Nanobody edits against a HigB family toxin from Duganella

A lone aspartate is the only acidic residue in this largely helical site, where it shares the surface with leucines, two lysines and an arginine. The target is a Duganella toxin of the HigB family, part of a type II toxin-antitoxin system, and the sequence may cover just one domain of it. The binder was a nanobody of 113 residues. Every structure and every effect on binding described here came from computation, with nothing measured in the laboratory.

Target sequence: MRLVSLKVLKDFCSRRPDASGSVRQWAQRIDSITPGNFSELRSFFGSVDHISPFTVFNLGGNKFRLIATVHYASGAVFIRWMLTHAEYDKWTRRYLQGKIKK

Starting nanobody: QVQLQESGGGLVQPGGSLRLSCAASGTGFDYFWMGWYRQAPGKERELVASIFAGDITSYAESVEGRFTISRDNVKNTLYLQMNSLKPEDTAMYYCRDFTSNSWGQGTQVTVSS

A model of the two together, with the target as the first chain:
């Protein structure tokens, strides 16, 4: 699938170099696959959640979260946030409060 | 827009070496994720080597230990050093910038006795 907004990953890897290996593995896998729906996407990853309208990937075991919008018809993945576990906890509270721009 | 131009291909004997160059130009180029692909006649284009986040390299199994990807940020150039070349390395080689999804026009590598 085509990756959009790789700057989000570049900025995160600059502040968290320990994420670079797992981010590379994720990015290479996404680039090599063309799933038609969430069920197919999930089959390529061990841990993926859908939190409408977002898809949430676990990276580096449980250390990092990548939040994207996946457009299956166009084959594009829009990277929205790259977060640590603690940052994701804060993000989910804001999401439940309706404070996350969709 | 990013433009990529490969050079350094040619005819070489088995066991020989070549160094490919990919000159990058245009606005917004940052070297975050780049790679070399190759396509032999009748085959699909395959990723041969990549460099990620400035220093994380990856290689296809068929070229690991023989090929080395590197970059020169001053010259805006990506390199592929190819050693111990084999006839099965014969292909058109392409440079790709993943950030802009830009491709070069390719450079031919031919390994024959």
């Amino acid at each position: 699938m085509r990756l959009v907004s790789l700057k989000v990953l570049k900025d995160f890897c600059s502040r968290r170099p320990d994420a670079s290996g797992s981010v590379r593995q994720w990015a290479q896998r996404i680039d090599s696959i063309t799933p038609g729906n969430f069920s197919e996407l999930r089959s390529f990853f061990g841990s993926v959640d859908h939190i409408s309208p977002f898809t949430v990937f676990n990276l580096g075991g449980n250390k990092f979260r990548l939040i994207a919008t996946v457009h299956y018809a166009s084959g594009a993945v829009f990277i929205r946030w790259m977060l640590t576990h603690a940052e994701y906890d804060k993000w989910t509270r804001r999401y439940l409060q309706g404070k996350i721009k969709k | 827009q990013v433009q990529l131009q490969e050079s350094g291909g040619g005819l070489v004997q088995p066991g020989g070496s070549l160094r490919l160059s990919c000159a990058a130009s245009g606005t917004g180029f940052d070297y975050f994720w780049m790679g070399w692909y190759r396509q032999a006649p009748g085959k699909e284009r395959e990723l041969v080597a990549s460099i990620f986040a400035g220093d994380i390299t990856s290689y296809a199994e068929s070229v690991e230990g023989r090929f080395t990807i590197s970059r020169d940020n001053v010259k805006n150039t990506l390199y592929l050093q190819m050693n111990s070349l084999k006839p099965e390395d014969t292909a058109m080689y392409y440079c790709r910038d993943f950030t802009s999804n830009s491709w070069g026009q390719g450079t031919q590598v031919t390994v024959s006795s």

Residues are numbered sequentially along each chain, without an antibody numbering scheme. In the starting model, the binder's CDR1 made a salt bridge from Asp30 to target Lys10, set Phe32 against target Leu6, Leu9 and Lys10, and laid Trp33 across target Leu3, Ala27, Gln28 and Asp31. In CDR2, Phe52 covered target Val23 and Arg24, and Ile56 rested on target Ser20. CDR3 met the target's aspartate, Asp31, through a salt bridge from Arg96 and packing from Phe98. This design was the first running best, and each mutant was built on and compared with the running best of its time.

1. S58R, in CDR2, brought computed binding down. The binder's Ser58 had only grazed target Arg24 and Gln28. Arginine was long enough to pack against Arg24, but in doing so it placed one positive charge beside another. Repulsion probably outweighed both that contact and the packing that binder Asp30 gained on target Lys10. The starting design remained the running best.

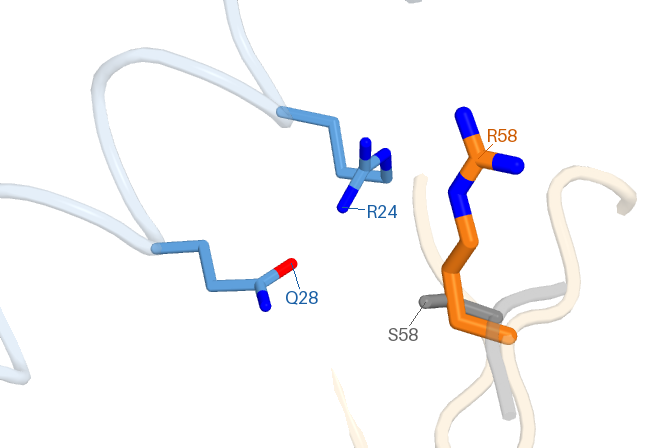
S58R beside target Arg24 and Gln28, with the old side chain in gray, the new one in orange and the target's residues in blue. Throughout, dashed lines are the polar contacts of just the one model drawn; some don't hold up in repeat predictions, and the text doesn't count them.

2. With D30W+I56H+N101E, one edit in each CDR, computed binding fell steeply. The complex could no longer be modelled with confidence, so the new side chains had no dependable contacts. Beforehand, binder Asp30 had paired with target Lys10, Ile56 had packed on target Ser20, and Asn101 had just reached target Arg2. Tryptophan cannot form the aspartate's salt bridge, which is one plausible cost, but the blame could not be divided among the three edits. None was kept.

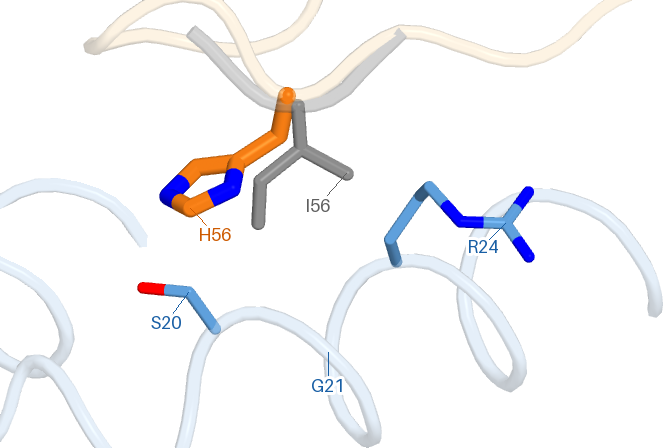
I56H near target Ser20, Gly21 and Arg24, with the mutant laid onto the earlier design's pose.

3. Computed binding went up with I56L. Where the isoleucine of CDR2 had rested on target Ser20, leucine packed against target Arg24, and binder Trp33 picked up a contact with target Leu6. Leucine is the same size as isoleucine but branches one carbon farther from the backbone. That shape may have let it reach the nonpolar stem of the arginine without bringing a charge along. This mutant became the running best.

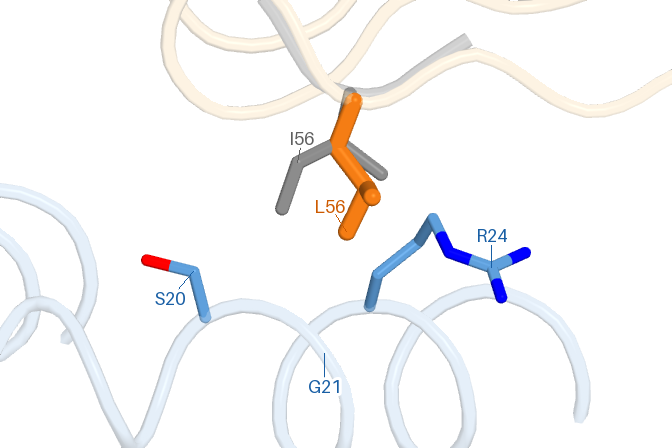
I56L with target Ser20, Gly21 and Arg24.

4. S58Y raised computed binding. In the running best, binder Ser58 had formed a hydrogen bond to target Arg24. Tyrosine traded that bond for packing on both Arg24 and Gln28, and the binder's framework residue Leu47 also came against Gln28. An uncharged aromatic ring can lie along the flat ends of arginine and glutamine side chains, which would explain a gain where arginine had brought a loss. Tyr58 was carried forward with Leu56.

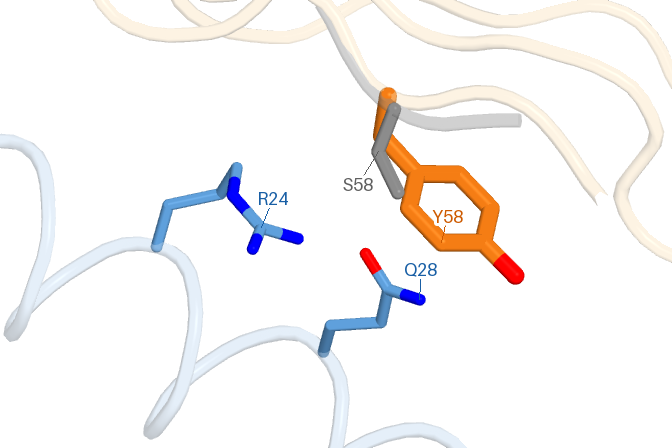
S58Y with target Arg24 and Gln28.

5. Y58N sent computed binding sharply down. The binder's new asparagine still packed on target Arg24 but lost the contact that tyrosine had made with Gln28. A short polar side chain apparently could not span the two residues, and it offered much less surface than the ring. Tyr58 stayed.

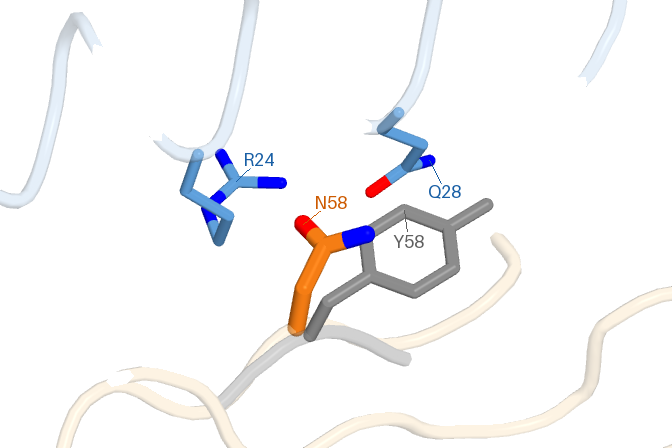
Y58N with target Arg24 and Gln28.

6. A large drop in computed binding followed F98L, in CDR3. Binder Phe98 had packed against target Asp31, whereas leucine only brushed Asp31 and Leu6. Both side chains are hydrophobic, so the loss more likely came from size and shape. The ring may have helped shelter the neighbouring salt bridge between binder Arg96 and target Asp31. The edit was discarded.

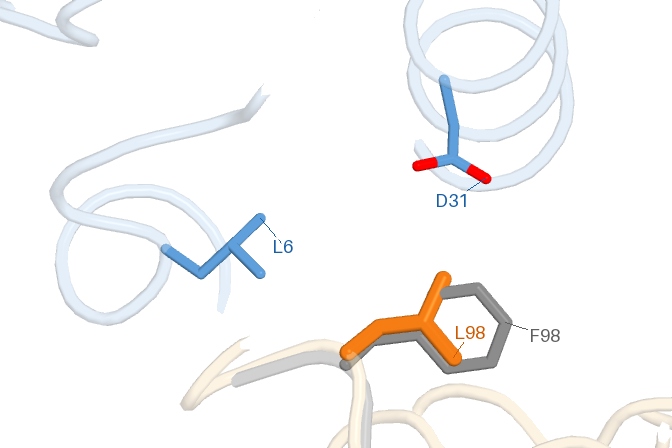
F98L with target Leu6 and Asp31.

7. F32T+S50N+R96Y lowered computed binding by a wide margin. The model gave no reliable placement of the nanobody on the target. In the running best, Phe32 of CDR1 had packed on target Leu9 and Lys10, Ser50 of CDR2 had lightly touched target Gln28, and Arg96 of CDR3 had paired with target Asp31. The mutant thus gave up an aromatic ring and a complementary charge at once. Either could have mattered, as could the larger side chain at position 50, and all three edits were dropped.

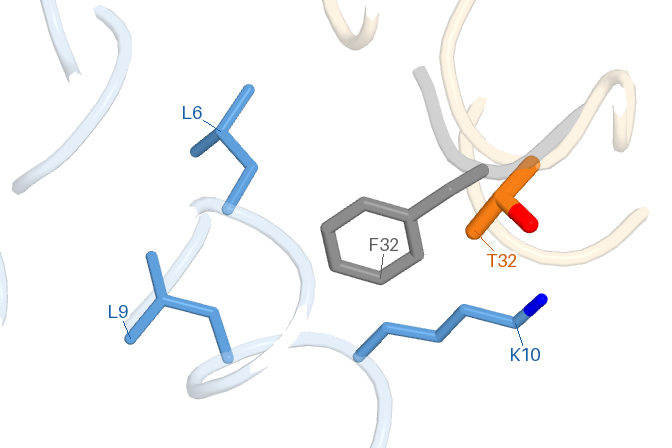
F32T near target Leu6, Leu9 and Lys10, with the mutant superimposed on the earlier design's pose.

8. On R96K, computed binding went down heavily. Yet the binder's lysine made a salt bridge to target Asp31 just as arginine had, and binder Asn101 even gained packing on target Arg2. The contacts did not account for the loss. One possibility is that arginine's flat guanidinium group, which can offer a carboxylate two hydrogen bonds, suited the site better than lysine's compact amine. Arg96 was retained.

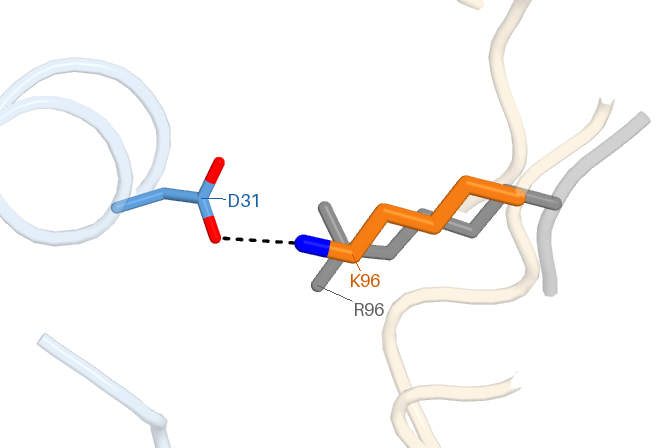
R96K with target Asp31.

9. T99W, in CDR3, moved computed binding up. Binder Thr99 had made only glancing contact with target Leu6, while tryptophan packed on Leu6, Lys7 and Lys10. These target residues lie on one face of a helix, where the leucine and the hydrocarbon stems of the lysines offer a nonpolar surface. The broad indole ring probably covered an area that threonine was too small to reach. Trp99 joined Leu56 and Tyr58 in the running best.

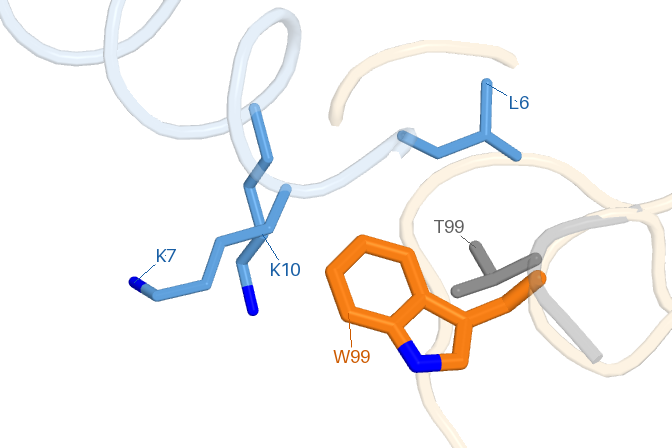
T99W with target Leu6, Lys7 and Lys10.

10. Y58S, which restored the starting residue, took computed binding down. The binder's serine hydrogen-bonded to target Arg24 and packed against it, but the packing on Gln28 was gone. Binder Phe98 gained contact with target Asp31, without making up the difference. The result agreed with mutant 4 and showed that the predicted advantage of tyrosine held with Trp99 present. The running best was unchanged.

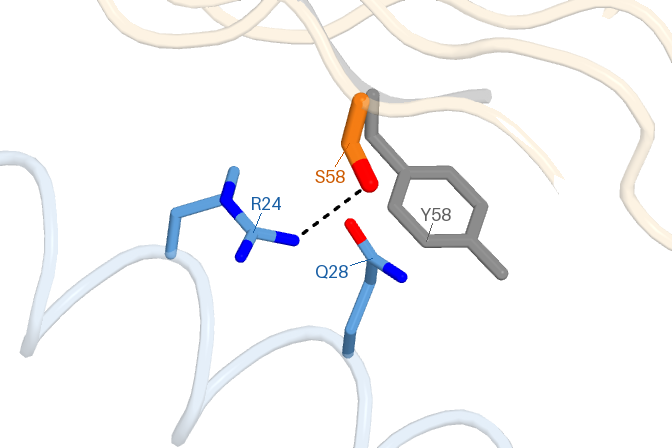
Y58S with target Arg24 and Gln28.

11. Computed binding fell a long way with Y58L. The binder's leucine kept the packing on target Gln28 and lost Arg24, the reverse of what asparagine had done, and binder Phe98 again gained contact with target Asp31. Of the side chains tried at position 58, only tyrosine packed on both Arg24 and Gln28, which suggested that spanning the pair mattered more than hydrophobicity alone. Serine's smaller loss may have reflected its hydrogen bond to Arg24. Tyr58 remained in place.

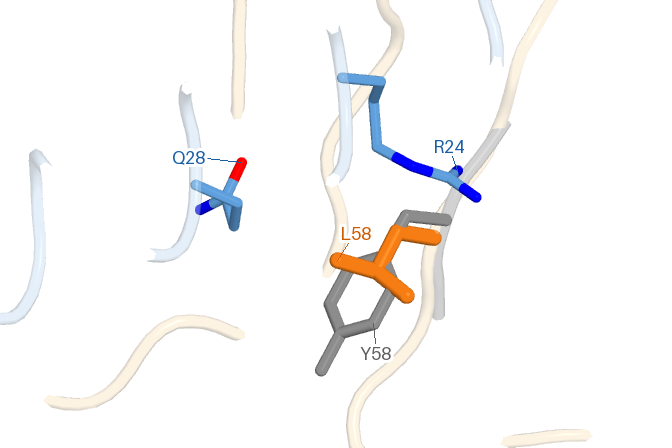
Y58L with target Arg24 and Gln28.

12. A53P, in CDR2, drove computed binding far down. Binder Ala53 had only skimmed target Cys13 and Ser20, and the mutant yielded no trustworthy model of the complex. Such faint contacts hardly explained so large a loss. Proline restricts the backbone and removes its amide hydrogen, so it may have distorted the loop that presents the adjacent Phe52. Alanine was kept.

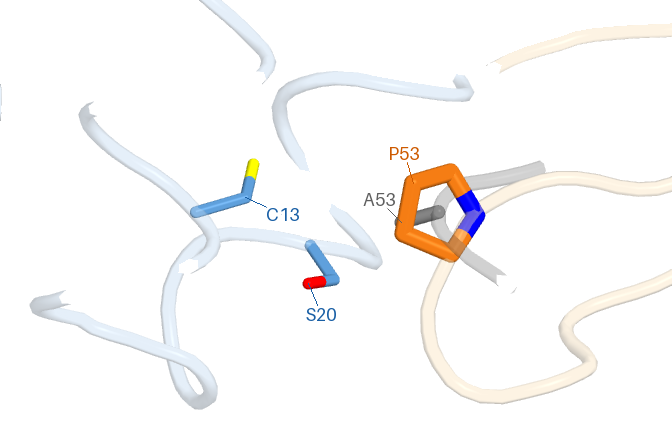
A53P with target Cys13 and Ser20.

13. F52L cut computed binding severely. The binder's Phe52 had packed on target Val23 and Arg24, and with leucine there the position of the whole nanobody became uncertain. A phenyl ring can meet a valine and lie along an arginine at the same time, and the shorter, branched leucine presumably could not fill that space. Because this was a single edit, it pointed directly to the importance of Phe52, which stayed.

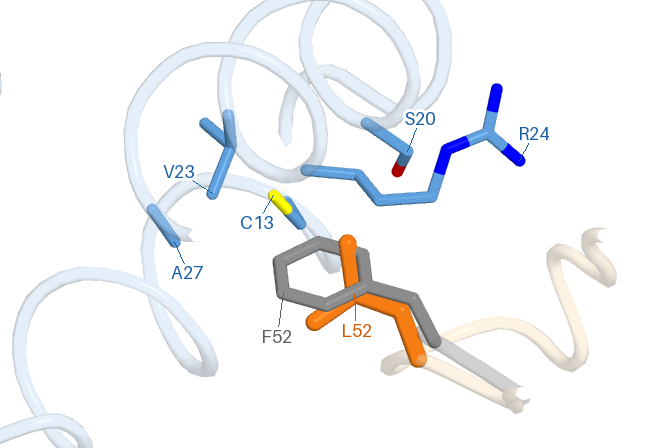
F52L among target Cys13, Ser20, Val23, Arg24 and Ala27.

14. For G54K+L56T+F98Y, computed binding rose. In CDR2, neither Gly54 nor its lysine replacement held a stable contact with the target. Leu56 by then packed on both target Ser20 and Arg24, and threonine did the same. In CDR3, Phe98 had only lightly touched target Leu6 and Asp31 in this background, and so did tyrosine, which preserved the ring that F98L had removed. The contacts therefore left the gain unexplained. More polar side chains may have suited these positions, but no edit could be credited alone. All three entered the running best.

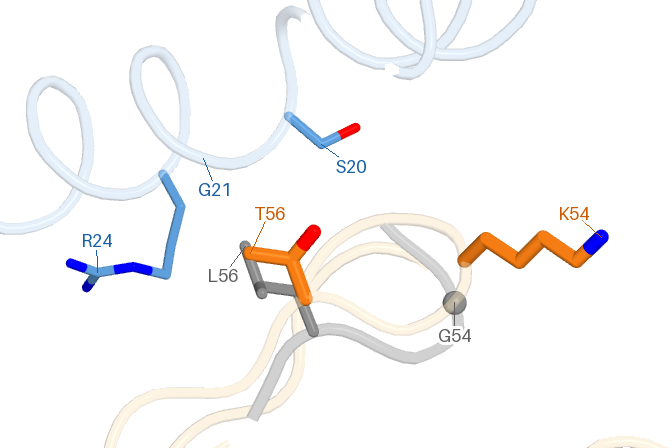
L56T and G54K with target Ser20, Gly21 and Arg24.

15. F32Y+F52Y+T57P produced a steep fall in computed binding. No bound arrangement could be predicted with confidence. Before the edits, binder Phe32 had packed on target Leu9 and Lys10, Phe52 had packed on target Val23 and Arg24, and Thr57 had scarcely reached Arg24. The added hydroxyls may have been crowded or buried without partners, or proline may have bent CDR2 between positions 56 and 58. These explanations could not be separated, and the edits were not kept.

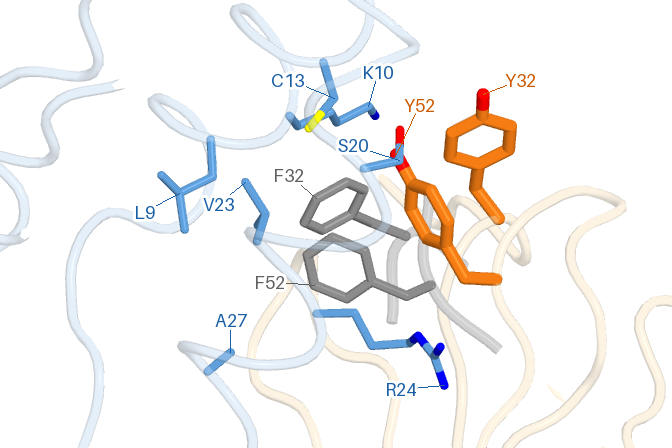
F52Y and F32Y with target Leu9, Lys10, Cys13, Ser20, Val23, Arg24 and Ala27.

16. R96F pulled computed binding down strongly. The salt bridge from binder Arg96 to target Asp31 disappeared, and phenylalanine found no lasting contact in its place. A neutral ring presumably left the aspartate without its charged partner. Taken with R96K, this suggested that the position needed both the charge and the shape of arginine. The running best kept Arg96.

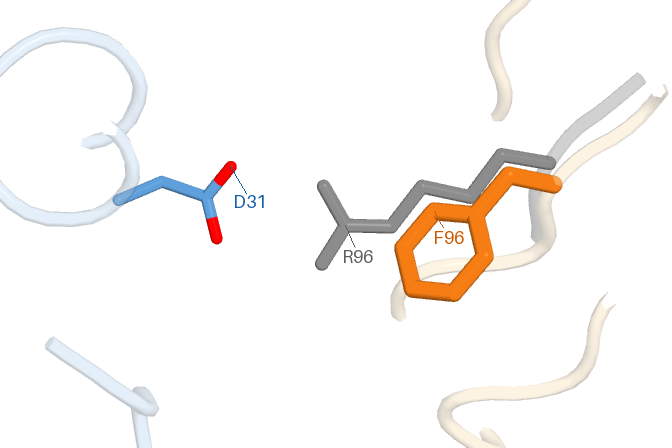
R96F with target Asp31.

The best design overall was mutant 14, which differed from the start by G54K+I56T+S58Y+F98Y+T99W. Its computed binding was far above that of the starting nanobody, and its interface was predicted with confidence.

Final nanobody: QVQLQESGGGLVQPGGSLRLSCAASGTGFDYFWMGWYRQAPGKERELVASIFAKDTTYYAESVEGRFTISRDNVKNTLYLQMNSLKPEDTAMYYCRDYWSNSWGQGTQVTVSS

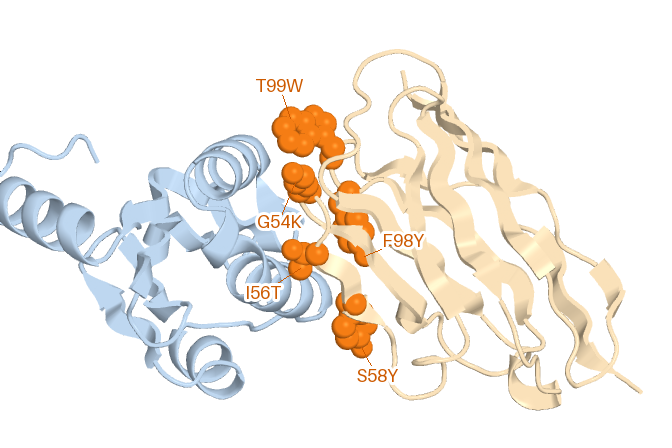
The whole final complex, with the target in pale blue, the binder in pale orange and the side chains that differ from the start as orange spheres.

The predictions favored a binder that laid aromatic rings over the target's helices and matched the charges of its Asp31 and Lys10. Single edits gave the clearest support to four binder residues: Phe52 on target Val23 and Arg24, Tyr58 across target Arg24 and Gln28, Trp99 on target Leu6, Lys7 and Lys10, and Arg96 paired with target Asp31. Framework Leu47 added packing on Gln28. CDR1 completed the interface with Asp30 paired to target Lys10, Phe32 on target Leu9 and Lys10, and Trp33 on target Leu3, Leu6, Ala27 and Gln28, although none of those three was tested alone. Position 56 accepted leucine or, alongside other edits, threonine against target Ser20 and Arg24. Position 98 appeared to need a ring despite its light contact.

The predictions disfavored a positive charge at binder position 58 next to target Arg24, smaller side chains in place of the rings at 52, 58 and 98, and proline at 53. They also went against every replacement tried for Arg96, even a lysine that kept the salt bridge.